Our target is RelE from Helicobacter pylori, the toxin of a toxin-antitoxin addiction module. The site we are looking at lies mostly near the start of its chain, where a strand and neighboring helices present a mix of hydrophobic and charged side chains.

Here is the target sequence: MLMIETSKKFDKDLKILVKNGFDLKLLYKVVENLAKEQPLAPKYKDHPLKGALKDFRECHLKPDLLLVYQIKKQENTLFLVRLGSHSELF

And here is the starting binder, a nanobody: QVQLVESGGGMVQPGGSLRLSCAASGFIHLLSVLSWVRRAPGKGPEWVSYIEVLLGRKIYADSVKGRFTISRDNAKNTLYLQMNSLKPEDTALYYCARSSLLAPDEPLYWGQGTQVTVSS

In silico complex, binder last:
């Protein structure tokens, strides 16, 4: 199981969402699958990002709630980068 | 890199009190669990208490409920264990530990420990 680490921006993103009633179970389910290196269901639309962000992936916890993450295999780490709507992150 | 340094151990008589501190260096993210684990002489590690960083939920082993209190000072990045009504069976080396919320019983980082001795 990959070690979970987060960016400071991810933690800020998460605090705001929790304050506004975000259901943590949505995050925990996806992060558990990612940490176990198990495939995500198709509804999560998991895919790599391109260009300057080519080392990162994104998936959809909800239609407009995106998790940006990176798997650092050499460090055995799942790195959570951002959590928010498309307009907030891009 | 996270480093954890425990302090506040010592010798105390039964019924006494001690307060342990764990100074953390580095970033402790919200999906972390901070815990106290103890190792008594001739025994394996025993989980004592933990606190969830995100929601502040506190959980205690039955053997210490009502006597021990875990707390955290976010501004000082410090974890505490207030130990009251100490018993000889609380004698142990006490470790501060950090784990993931998804695997709270699998610590990723440990301190060096602080000795607590309860005897007459």
């Amino acid at each position: 199981m990959l070690m979970i680490e987060t960016s400071k921006k991810f933690d800020k993103d998460l605090k705001i969402l929790v304050k506004n009633g975000f259901d943590l179970k949505l995050l925990y389910k996806v992060v558990e699958n990612l940490a176990k290196e198990q495939p995500l269901a198709p509804k999560y639309k998991d895919h790599p990002l391109k260009g300057a962000l080519k080392d990162f992936r994104e998936c959809h916890l909800k239609p407009d709630l995106l998790l940006v993450y990176q798997i650092k295999k050499q460090e055995n780490t799942l790195f959570l980068v951002r959590l928010g709507s498309h307009s907030e992150l891009f | 890199q996270v480093q954890l340094v425990e302090s506040g151990g010592g010798m105390v008589q039964p019924g006494g009190s001690l307060r342990l501190s764990c100074a953390a260096s580095g970033f402790i993210h919200l999906l972390s669990v901070l815990s106290w684990v103890r190792r008594a002489p001739g025994k394996g590690p025993e989980w004592v208490s933990y606190i969830e960083v995100l929601l502040g939920r506190k959980i205690y082993a039955d053997s210490v409920k009502g006597r021990f209190t875990i707390s955290r000072d976010n501004a000082k990045n410090t974890l505490y264990l207030q130990m009251n009504s100490l018993k000889p069976e609380d004698t142990a080396l006490y470790y501060c530990a950090r784990s993931s919320l998804l695997a709270p019983d699998e610590p990723l980082y440990w301190g060096q420990g602080t000795q607590v001795t309860v005897s007459s």

Residues are numbered sequentially along each chain, without an antibody scheme. Every structure here is predicted, and every outcome comes from comparing computed interfaces rather than from measurement. Each step modifies the running best, which at first is the starting design.

We begin in the binder's CDR3 with L to I at position 101, where the leucine rests against target Y28. This substitution is predicted to make the binder far more potent, and we carry it forward. Isoleucine meets the same tyrosine, so the contacts don't explain the gain, though its different branching may fit the ring better.

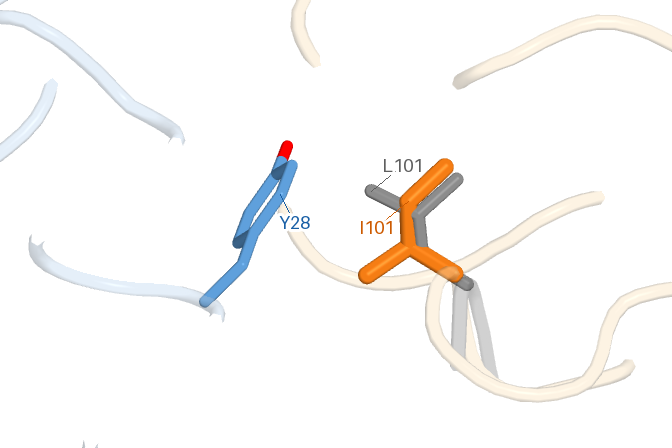
L to I at position 101 beside target Y28, with the old side chain gray, the new one orange and the target blue. Each close-up shows one of several predicted models, with close polar atoms joined by dashes; only those that persist from model to model count as bonds in the text.

Next is H to P at position 29, in CDR1. The histidine hydrogen-bonds to the backbone of target I4 and lies along I4, E5 and T6. The modelled grip loosens, so histidine stays. Proline only grazes target T6 and D11 and cannot donate a hydrogen bond, a loss that new contacts from binder F27 and L31 apparently don't repay.

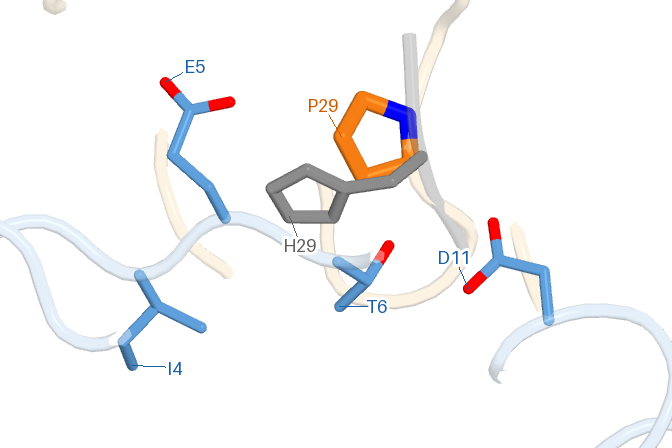
H to P at position 29, with target I4, E5, T6 and D11.

Now we pair L to Y at position 55, in CDR2, with L to V at position 102, in CDR3. The first leucine touches target L24, and the second spans target M1, I4, Y28, V31 and E32. Against the running best, predicted binding is judged worse. Tyrosine adds target V18, valine keeps only Y28 and E32, and among other shifts binder L54 leaves target L14. Valine's shorter reach may matter, but we can't separate the substitutions.

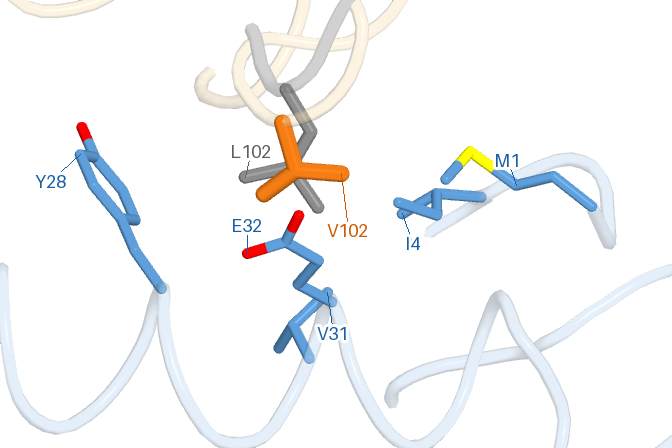
L to V at position 102, with target M1, I4, Y28, V31 and E32.

Take E to R at position 106, a CDR3 residue with no lasting hold on the target. Computed binding is stronger, and this becomes the running best. Arginine finds no steady partner either, so the charge reversal may act indirectly, through electrostatics or loop shape.

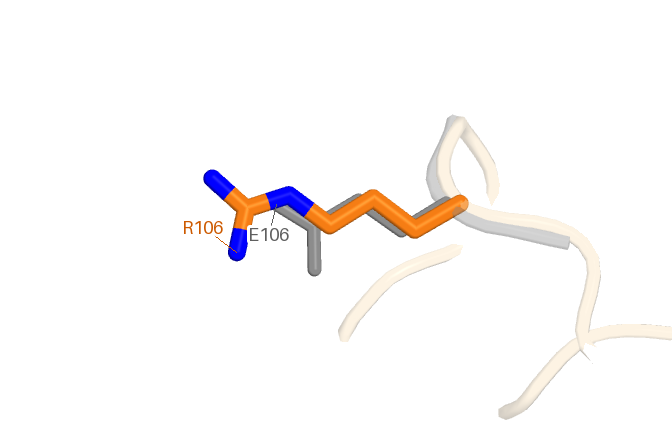
E to R at position 106, with no target residue near enough to draw.

What about L to S at position 102, the leucine reaching across target M1, I4, Y28, V31 and E32? The predicted outcome is a large loss. The binder can no longer be placed reliably, probably because a small polar side chain cannot cover this largely hydrophobic patch.

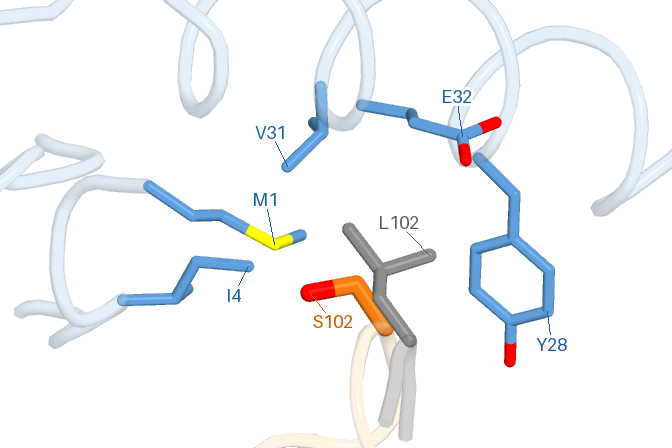
L to S at position 102, overlaid on the earlier pose, with target M1, I4, Y28, V31 and E32.

The next step combines L to Q at position 31, which touches target T6, with L to N at position 102, on that same patch. The prediction is a far less potent binder, with no trustworthy placement. Both substitutions trade hydrocarbon for a polar amide, which plausibly spoils the packing, though neither can be blamed alone.

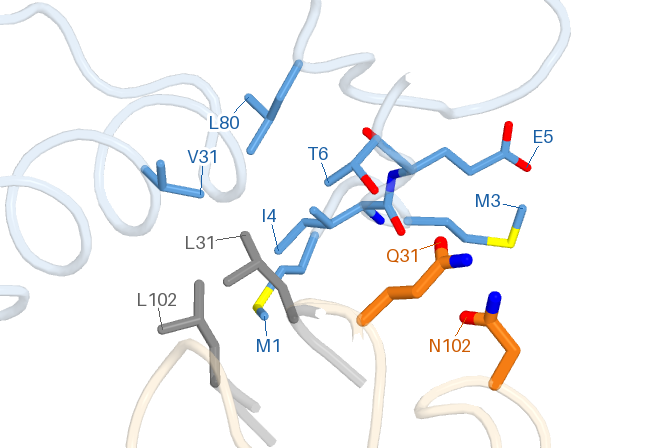
L to Q at position 31 and L to N at position 102, with target residues including I4, T6 and V31.

We turn to Y to H at position 109, where the CDR3 tyrosine leans on target M3. The computed grip neither tightens nor loosens appreciably, and we keep tyrosine. Histidine makes no persistent contact, suggesting that this touch on M3 contributes little.

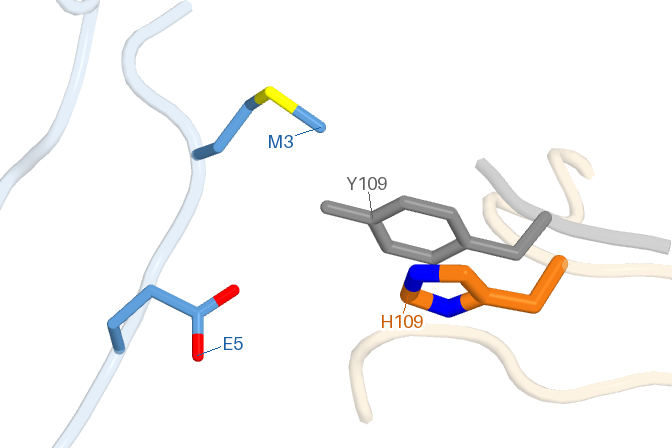
Y to H at position 109, with target M3 and E5.

Now consider R to P at position 98, whose arginine forms a salt bridge from CDR3 to target E5. Compared with the running best, its modelled binding comes out worse. The bridge disappears, binder L102 loses target Y28, and binder Y109 loses target M3. Proline probably disturbs the loop as well as removing the charge.

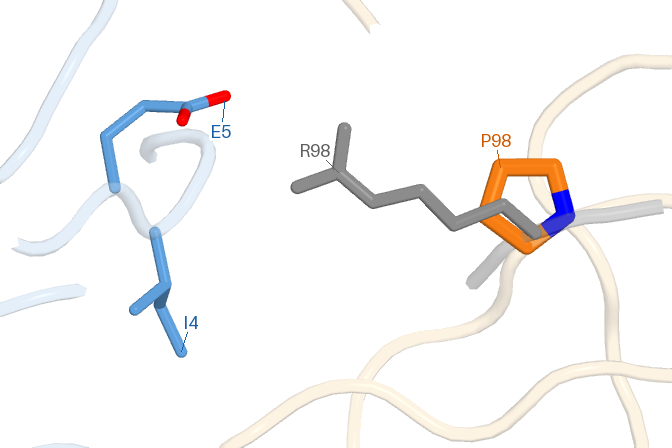
R to P at position 98, with target I4 and E5.

Back in CDR1, we try L to A at position 31, the leucine against target T6. Binding is expected to be much weaker. No dependable complex emerges, which suggests that leucine's bulk fills space at the interface or supports its own loop.

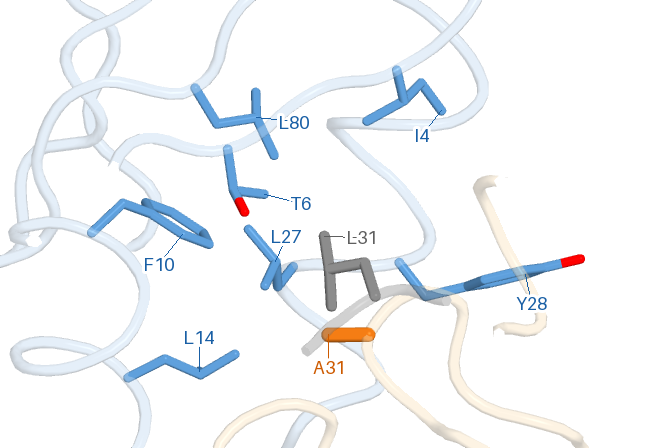
L to A at position 31, with target residues including T6, F10 and L14.

Then comes H to L at position 29, replacing the histidine bonded to the backbone of target I4. Relative to the running best, this is a heavy predicted loss, and the binding geometry becomes uncertain. Leucine has comparable bulk but no side-chain hydrogen bonding, so filling the space seems insufficient.

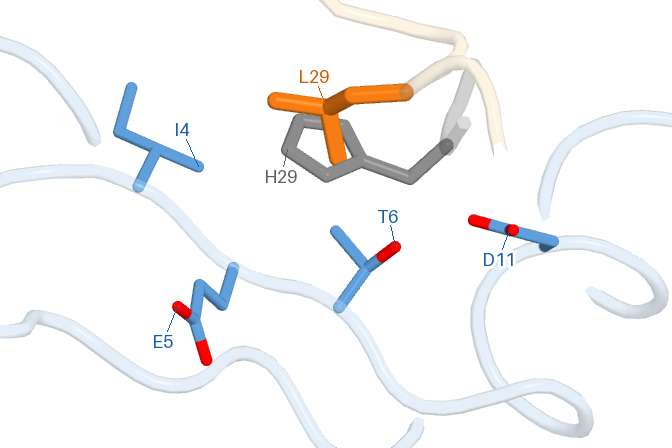
H to L at position 29, with target I4, E5, T6 and D11.

We revisit H to P at position 29, along target I4, E5 and T6, now with binder R106 present. Again the binder is predicted to be less potent. Proline just brushes target E5, T6 and D11, while binder L31 shifts from target T6 to L14. The missing hydrogen bond is the likely common thread, though it doesn't explain why leucine fares worse than proline.

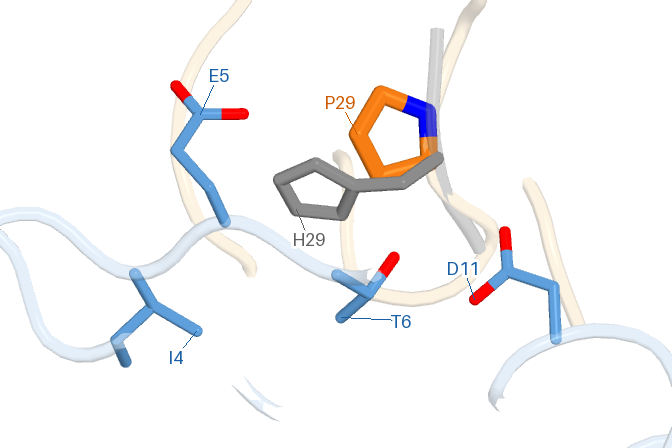
H to P at position 29, shown with target I4, E5, T6 and D11.

With R to Y at position 98, an aromatic ring replaces the partner of target E5. The modelled grip loosens sharply, leaving no convincing arrangement of the two proteins. Neither tyrosine nor proline offers a positive charge, so the salt bridge probably matters.

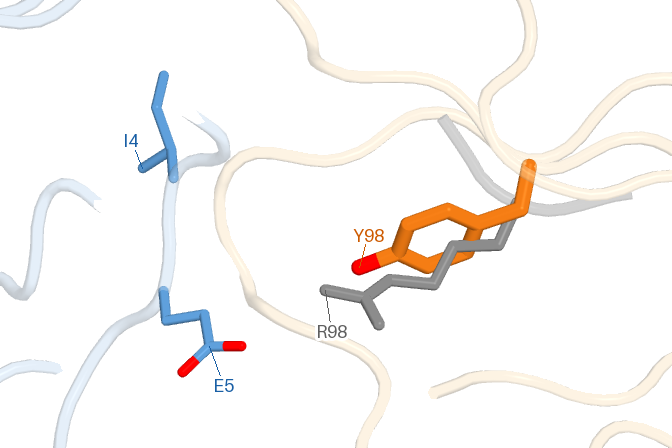
R to Y at position 98, with target I4 and E5.

Next, Y to I at position 109 changes the tyrosine lying on target M3. Predicted binding is judged about equivalent, and the running best stands. Like histidine, isoleucine lets go of M3, so this contact again looks dispensable.

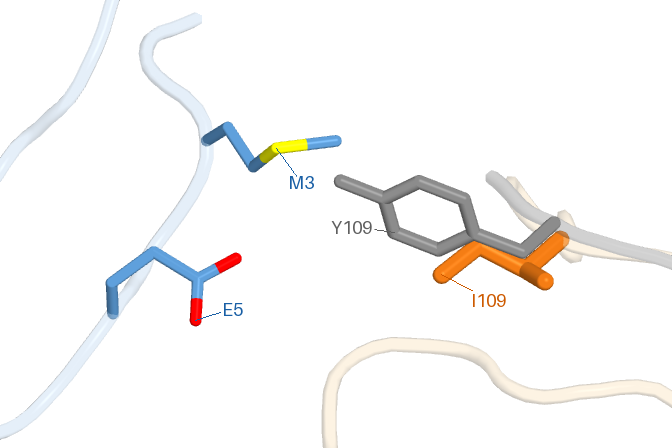
Y to I at position 109, with target M3 and E5.

Here we make D to H at position 105 together with L to D at position 108, both in CDR3. The original aspartate has no regular target partner, and the leucine only skims target M3. Computed binding is stronger, and both substitutions carry forward. Binder H105 still has no regular partner, while D108 settles against target M3. That closer fit or the relocated charge may help, but the credit belongs to the pair.

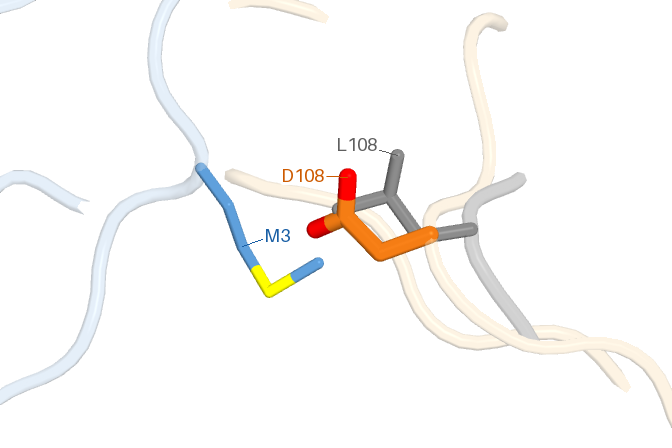
L to D at position 108, with target M3.

Now try I to M at position 101, where isoleucine sits against target Y28. The computed outcome is a loss. Methionine still reaches Y28, although binder L31 loses target T6. Since leucine also trails isoleucine, a compact side chain branched near the backbone may suit this spot.

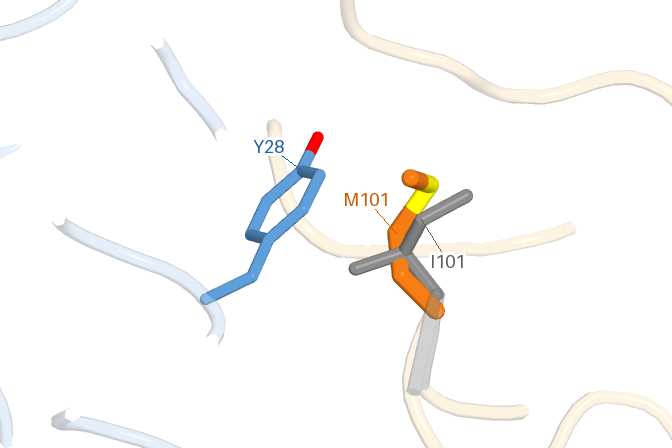
I to M at position 101, with target Y28.

Nearby, A to S at position 103 alters a residue in glancing contact with target M1. The binder is expected to be about equally potent, so alanine remains. Serine touches M1 just as lightly, and its hydroxyl presumably has little to gain or lose at this edge.

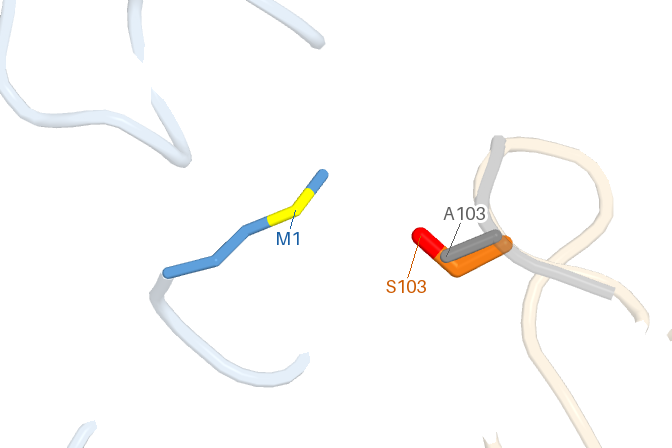
A to S at position 103, with target M1.

Consider L to R at position 30. This CDR1 leucine lies against target D11 and K15, and its backbone hydrogen-bonds to D11. The predicted grip loosens greatly, with no reliable docking. Arginine might look like a partner for D11, but it could be repelled by K15 or fit poorly.

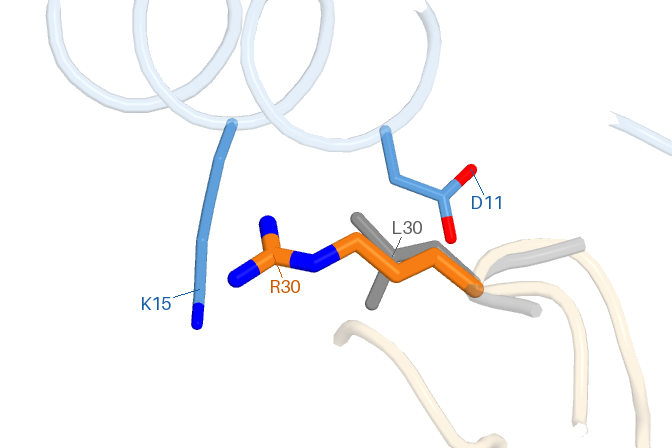
L to R at position 30, overlaid on the earlier pose, with target D11 and K15.

We also pair L to H at position 30, beside target D11 and K15, with L to Y at position 31, which now touches target T6 and F10. Against the running best, modelled binding is judged far worse, and the binder's position is unresolved. The rings may crowd a surface that accommodates leucines, though their separate effects are unknown.

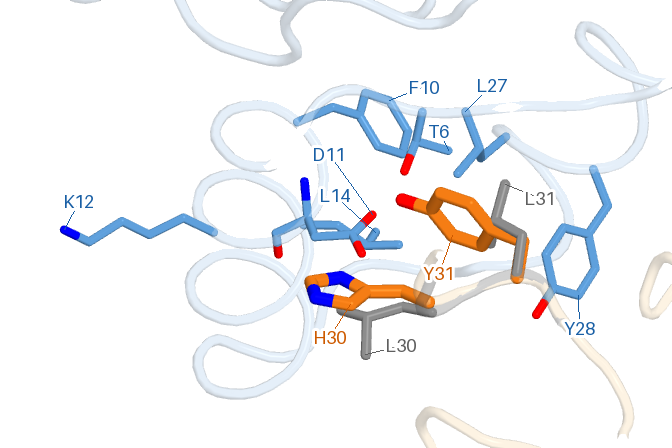
L to H at position 30 and L to Y at position 31, overlaid on the earlier pose, with target residues including T6, F10, D11 and L14.

The overall best therefore carries I101, H105, R106 and D108. Its interface is confidently modelled, and it is predicted to bind far better than the start.

Here is its sequence: QVQLVESGGGMVQPGGSLRLSCAASGFIHLLSVLSWVRRAPGKGPEWVSYIEVLLGRKIYADSVKGRFTISRDNAKNTLYLQMNSLKPEDTALYYCARSSILAPHRPDYWGQGTQVTVSS

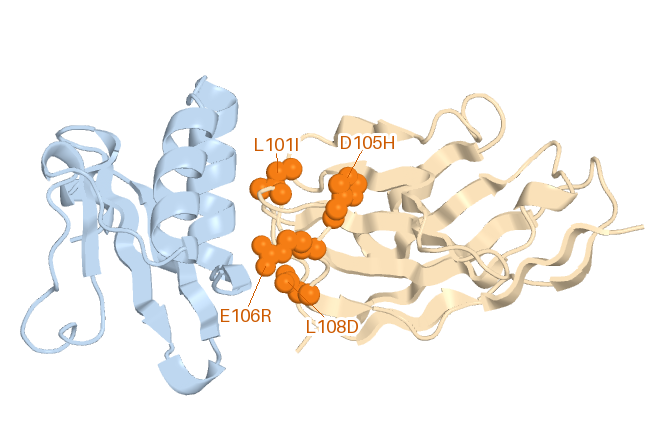
The whole final complex, with the target pale blue, the binder pale orange and side chains that differ from the start as orange spheres.

So what does this target want? Along its strand, the predictions favor specific polar partners: a hydrogen-bonding histidine at binder position 29 for the backbone of target I4, and arginine at 98 for target E5. Toward its helices, they favor aliphatic side chains: leucines at binder positions 30, 31 and 102, and isoleucine at 101 against target Y28. Binder F27, L54 and L55 extend the packing, though none is varied alone.

At the margins, the predictions favor binder R106 and the H105 and D108 pair, for less certain reasons, and tolerate the changes tried at 103 and 109. What they advise against is removing the polar anchors at 29 and 98, or exchanging the central leucines for smaller, polar or charged side chains.